The target is the DNA replication/recombination mediator RecO N-terminal domain-containing protein from Candidatus Kaiserbacteria.

Target sequence: MYRVYTTKALVCGAFDSMTADKTVQLFTRDAGMLYAASKSVREERSKQRYGLTEFSILTVSLIRGKAGWRITGVEPFMNVFTPLYTRQQRAFVRNLTRFLKRMVRGEEASAELFDMFIEAMVRAPEYEDLARAEQECMHRACVLLGYLPHEDVAALTDEVLRLHIERALAASHL

Starting binder: MLEKLEKAVEETSKNFKEDRKKSGKDSEDERKILSLFKEVEKKIKKDKVSEKEINKAFVELAKLWLKSD

The predicted pose of the binder on its target:
């Protein structure tokens, strides 16, 4: 009855519920974007600090119950904000996370999308042009999600990239 | 700034070590990453590290984590 699913995940947000439990939005490597209930135990110890805070990456254990997903275990790893040291780098991570929340709506997994986004977020300090890097990541995501055809992103202007992403966003809402 | 980063490096290294103990695996790549983190910790204590060097260590650790089971 209680099959445990274990996957790497990015914490995209946490929401209070009507009960004492919290609902956590997780972008997972193996099950796409999902919401899972977490026990409402707040601990200020280091292990719990990484577990369910926004922008944490971790390994999460889940069960699928009658009321949906529930978190049964967390193995914290790091928060992707930790190696970032400018506001622009942190905004890059926020913008990519917001994009994921809009574009990844089902529980369909894309390990390639997960790996690409985590690496891009941690590499934020390496980019000379964060705005361009953001658009390139979003475009590649749209290709992986099937909204755009594959093409040489480096050859596109910033304006063309923005236009392609806007079209993909519009299509995703249909 | 550096004090926050030192604590973050220590905690991330600890989490990685605990994760590897549970798996029972100990690879050369993992040993290299832990060694890199120890070197960064030393440099932070001596005020001899840049933020880019710290970020590079986290990039390598994240890449290894993404490949792990």
């Amino acid at each position: 009855m209680y099959r445990v699913y274990t996957t790497k995940a990015l914490v995209c947000g946490a929401f209070d519920s009507m009960t004492a439990d919290k609902t956590v939005q997780l972008f997972t490597r193996d099950a796409g974007m999902l919401y899972a209930a977490s026990k409402s135990v707040r601990e200020e110890r280091s292990k719990q600090r990484y577990g369910l805070t926004e922008f944490s990456i971790l390994t999460v254990s889940l069960i699928r119950g009658k009321a949906g997903w529930r978190i049964t275990g967390v193995e914290p790893f790091m928060n992707v904000f930790t190696p970032l040291y400018t506001r622009q780098q942190r905004a890059f991570v926020r913008n990519l996370t917001r994009f994921l929340k809009r574009m990844v709506r089902g529980e369909e997994a894309s390990a390639e999308l997960f790996d690409m986004f985590i690496e891009a977020m941690v590499r934020a300090p390496e980019y000379e042009d964060l705005a361009r890097a953001e658009q390139e990541c979003m475009h590649r995501a749209c290709v992986l999600l099937g909204y755009l055809p594959h093409e040489d992103v480096a050859a596109l202007t910033d304006e063309v990239l923005r236009l392609h992403i806007e079209r993909a966003l519009a299509a995703s809402h249909l | 700034m550096l004090e926050k980063l030192e604590k973050a490096v220590e905690e991330t290294s600890k989490n990685f070590k605990e994760d590897r103990k549970k798996s029972g695996k100990d690879s050369e790549d993992e040993r290299k990453i832990l060694s890199l983190f120890k070197e960064v910790e030393k440099k932070i204590k001596k005020d001899k590290v840049s933020e880019k060097e710290i970020n590079k260590a986290f990039v390598e650790l994240a890449k290894l984590w993404l490949k792990s089971d």

All structures and effects described here are computed predictions of the binding interface, not measurements.

The first trial, D19R/F58M, leaves computed binding about level, and neither change is kept. On the binder's first helix, R19 turns a like-charge encounter with target E75 into a salt bridge. On the third helix, M58 retains target M78 but gives up the phenylalanine's contacts with target T82 and P83. A gain and a loss may cancel, or both may matter little.

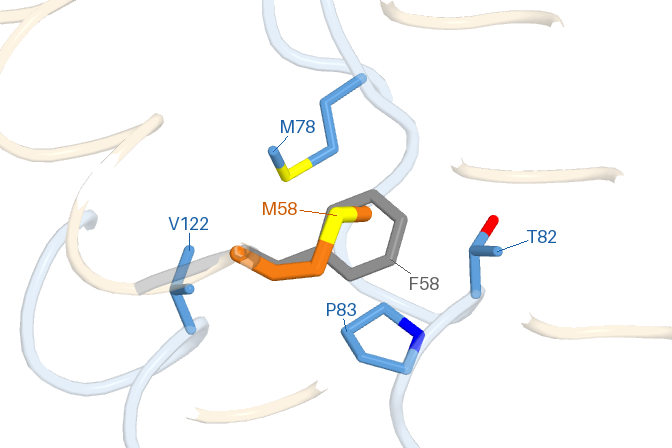
F58M beside target M78, T82, P83 and V122, with the old side chain gray, the new one orange and target residues blue. Only one of the repeated predictions is pictured each time, with dashes for its possible hydrogen bonds; the text counts only contacts that most of the models share.

K7Q/L66W is predicted to be severely damaging and is dropped. Binder K7 has no regular partner, whereas L66, late in the third helix, lies against target F114, D115 and I118. The variant cannot be placed reliably on the target. Tryptophan may fit the leucine's site poorly, though its effect is not separated from that of K7Q.

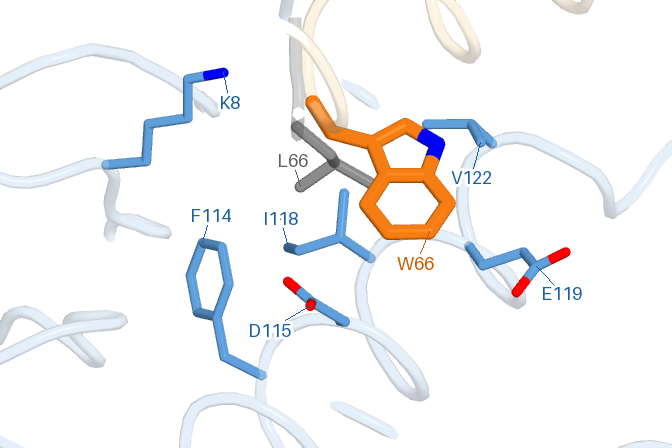
L66W among target K8, F114, D115, I118, E119 and V122.

V59I/W65L underperforms in silico and is set aside. Both changes sit in the third helix, where I59 keeps the valine's contacts with target V122 and R123 and adds E126. Binder W65 spans target K8, I57, L58, F77 and F114, and the smaller leucine lets go of L58 and F114, although its backbone hydrogen bond to target K8 survives. Poorer coverage of this largely hydrophobic patch is the likelier cause.

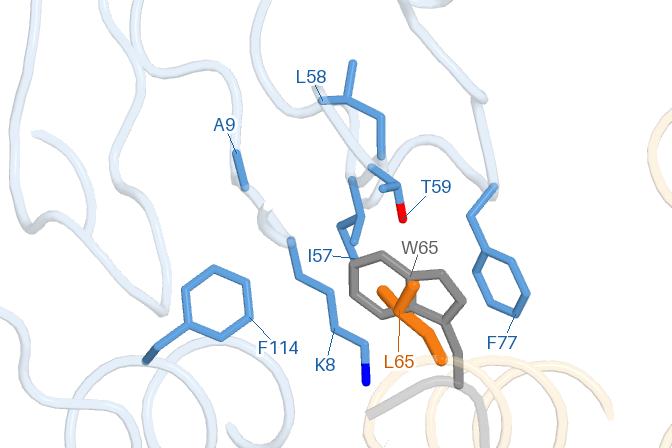
W65L with target K8, I57, L58, F77 and F114 nearby.

F58H/D69I is predicted to be tolerated, with no clear gain, so the starting binder remains the working design. Binder H58 holds target M78 and P83 but loses T82, and the terminal residue 69 only grazes target K8 in either form. Together with the methionine result, this suggests that position 58 does not strictly need phenylalanine.

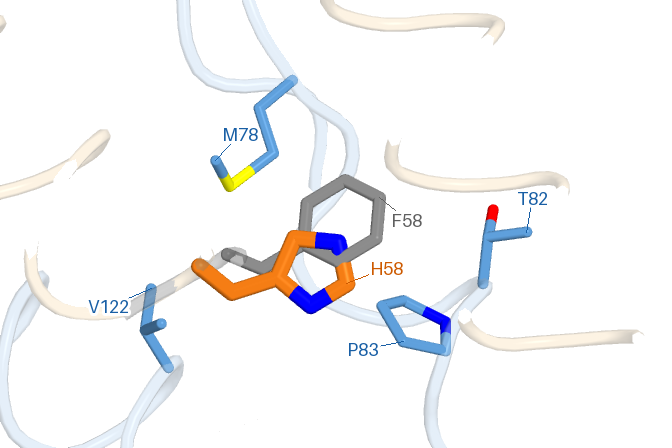
F58H next to target M78, T82, P83 and V122.

With A8S/W65Q, computed binding falls sharply, and the pair is discarded. Binder A8 had rested against target T82 from the first helix, and W65 had covered the patch around target F77. No dependable complex emerges, so the new contacts are unknown. Both changes make a contact residue more polar, and losing the large indole ring plausibly costs more.

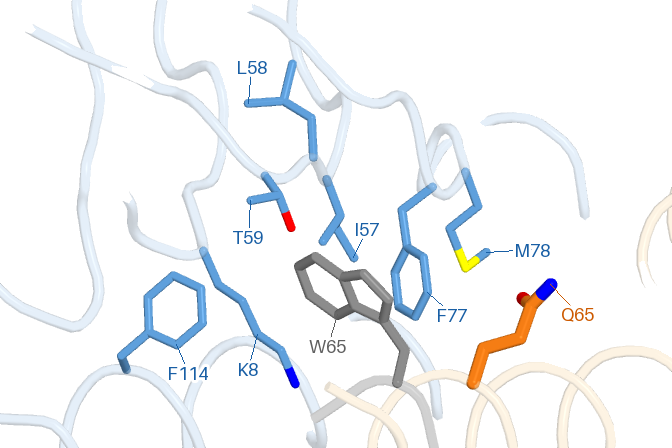
W65Q near target K8, I57, L58, F77 and F114.

L66E/S68W is computed to be strongly unfavorable and is not carried forward. The model gives no trustworthy placement. Glutamate would put a negative charge beside target D115 and the nonpolar F114 and I118, while tryptophan adds bulk in the binder's tail, where S68 made a backbone hydrogen bond to target K8. Either could be disruptive.

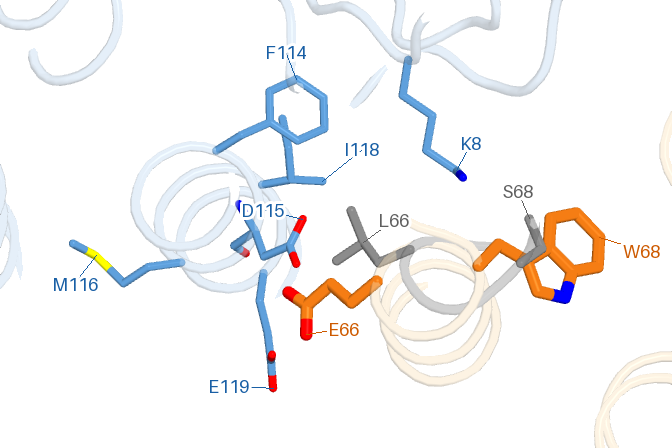
L66E/S68W laid onto the earlier design's pose, near target K8, F114, D115 and I118.

K4R/S50T outperforms the start in silico by a wide margin and becomes the working design. Binder K4 had no lasting contact, but R4 reaches from the first helix to hydrogen bond with the backbone of target T82 and L84, despite the like charge of target R90 nearby. Binder L5 also settles against target P83 and Y85. Arginine's guanidinium group suits exposed backbone carbonyls and is the likelier contributor, since loop residue 50 stays off the target, but neither change is tested alone.

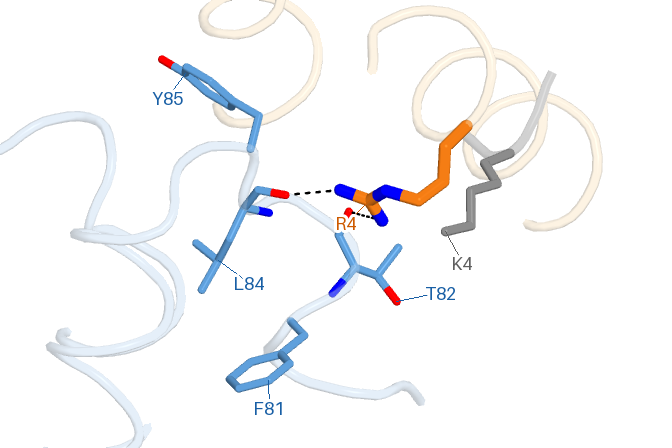
K4R beside target F81, T82, L84 and Y85.

N55M/W65E underperforms badly in silico and is rejected, with no credible bound arrangement to inspect. In the working design, N55 on the third helix touches target P83 and P125 and hydrogen bonds to the backbone of target V122, a bond that methionine's side chain could not reproduce. E65 would meanwhile bring a charge into the tryptophan's hydrophobic site. Both are plausible liabilities.

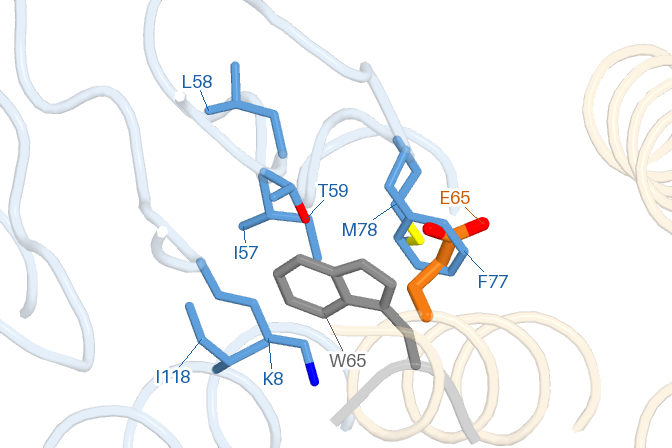
W65E laid onto the earlier design's pose, near target K8, I57, L58 and F77.

Computed binding drops steeply with A57G/L66I, and the working design stands. Binder I66 keeps target D115, I118 and the backbone hydrogen bond to target K8, but no longer meets target F114. Leucine's shape may therefore matter as well as its hydrophobicity. Position 57 makes no regular contact, yet glycine there could loosen the binder's third helix and share the blame.

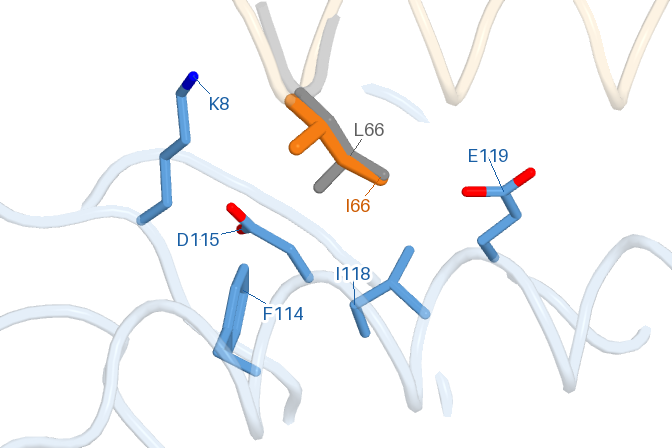
L66I among target K8, F114, D115, I118 and E119.

R4K/L66G is predicted to be highly damaging and is also dropped. Returning binder position 4 to lysine removes the hydrogen bonds to target T82 and L84. G66, with no side chain, abandons target F114, D115 and I118 and merely brushes target K8 and R29. Both ends of the interface lose contacts, so the cost cannot be assigned to either change.

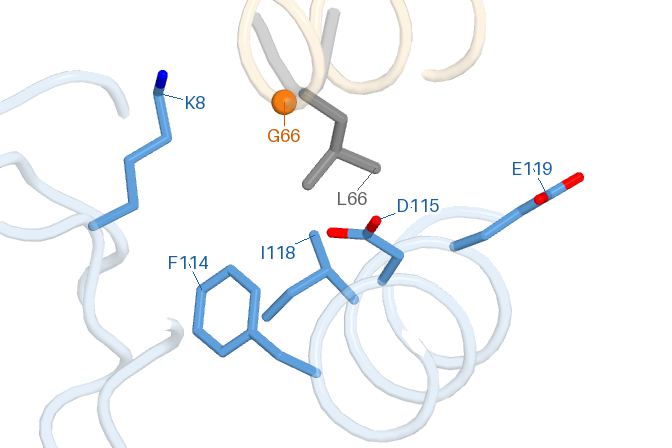
L66G with target K8, F114, D115, I118 and E119 around it.

K56L/K67H is computed to be unfavorable, and both third-helix lysines stay. Binder residue 56 has no consistent partner before or after, and H67 forfeits only a glancing contact with target K8. The contacts do not explain this result.

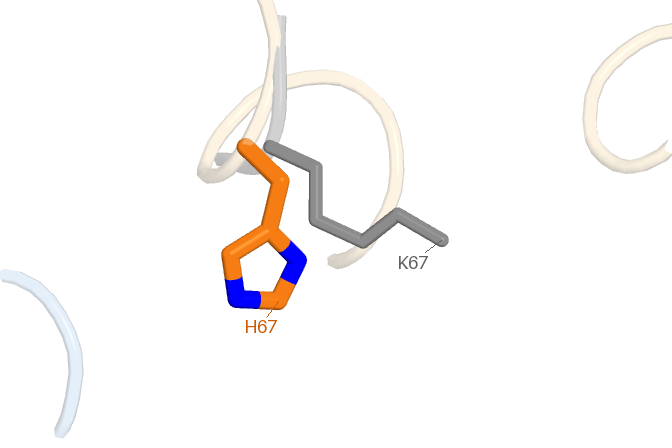
K67H, with no target residue close enough to be drawn.

For E51A/K63E, computed binding goes down substantially, and the pair is not kept. Binder A51 loses the glutamate's contact with target Y85. Further along the third helix, E63 gains a salt bridge with target R123, which K63 had faced with a like charge, but now meets a like charge in target E119. The binder shifts, and its R4 loses the hydrogen bonds to target T82 and L84. The new salt bridge apparently cannot offset these losses.

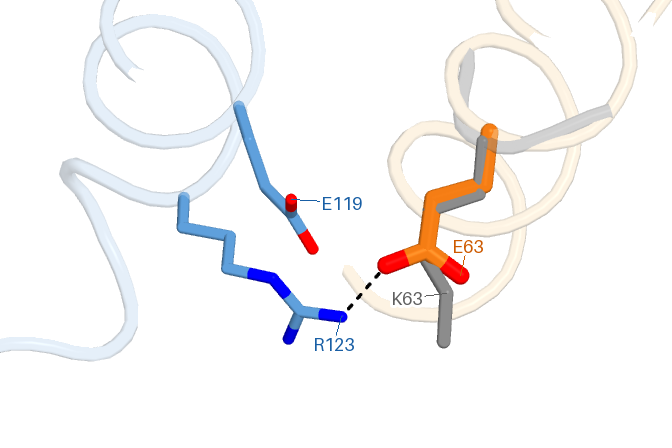
K63E alongside target E119 and R123.

L5I/D69E underperforms the working design in silico and is left behind. Binder I5 touches target P83 and Y85 as leucine did, and E69 remains only loosely associated with target K8. The first helix gains contacts with target P76, F77 and M78, while the third loses some, including the backbone hydrogen bond from L66 to target K8. A subtle reseating may be responsible, but the changed residues' own contacts offer no explanation.

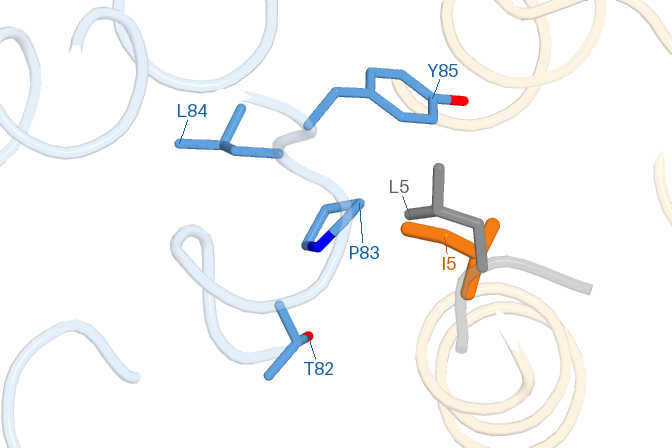
L5I beside target T82, P83, L84 and Y85.

K63Y/L66Q is computed to be very unfavorable and is discarded. The prediction does not settle on a convincing complex. Tyrosine removes the binder's positive charge next to target E119, and glutamine offers a polar amide to target F114 and I118. The latter fits the pattern of poor results whenever L66 is replaced, although each replacement has had a companion change.

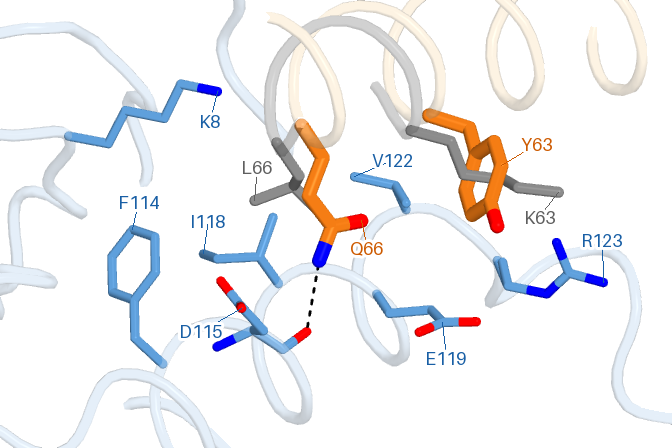
K63Y/L66Q near target F114, D115, I118, E119 and R123.

M1N/N15T is predicted to be advantageous and becomes the working design. Neither binder residue had a persistent contact in the previous model. Now N1 lightly touches target Y85, and T15 on the first helix rests against target P76, plausibly helped by threonine's methyl group. Binder A8 and F16 regain target T82 and F77, while R4 loses its hydrogen bond to target T82 and E51 leaves target Y85. Better seating of the first helix may explain the net gain, which belongs to the pair.

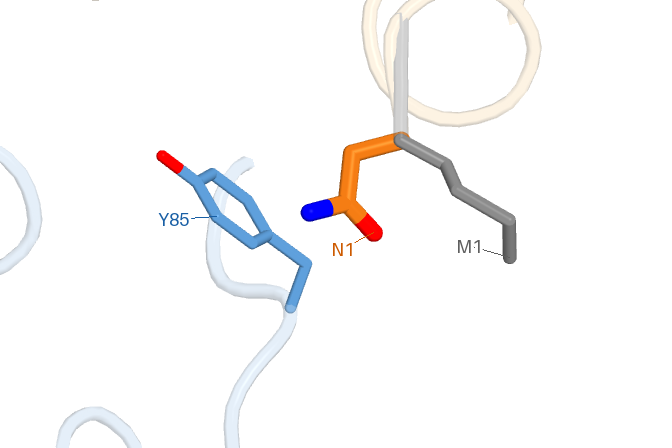
M1N near target Y85, with the old binder laid onto the new pose.

The best design overall carries M1N/K4R/N15T/S50T and far outperforms the start in silico, with a confidently predicted interface.

Final binder: NLERLEKAVEETSKTFKEDRKKSGKDSEDERKILSLFKEVEKKIKKDKVTEKEINKAFVELAKLWLKSD

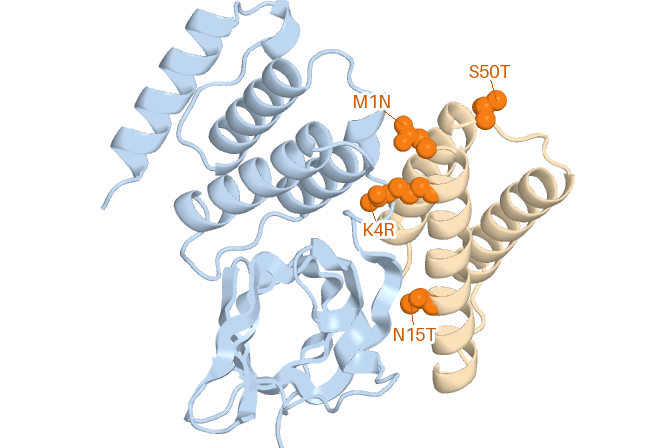
The whole final complex, with the target pale blue, the binder pale orange and the side chains that differ from the start as orange spheres.

The predictions favor a binder whose third helix presents tryptophan at 65 to target I57, L58, F77 and F114, and leucine at 66 to target F114 and I118, with nearby backbone hydrogen bonding to target K8. Binder V59 and A62 supply compact nonpolar surface against target V122. Position 58, over target M78 and P83, appears more permissive, accepting methionine or histidine as well as phenylalanine. The polar N55 and the K63 beside target E119 are best retained.

On the first helix, the models favor arginine at 4 by the target's T82 to Y85 loop, though its exact partners vary, and it lies against target Y85 in the final complex. Binder L5 against target P83 and Y85, A8 against T82, T15 against P76 and F16 against F77 complete that side. These preferences are inferred from paired changes. The predictions argue against smaller or polar residues at 65, any of the tested replacements at 66, and glycine in the third helix, and against assuming that a new salt bridge will improve the interface.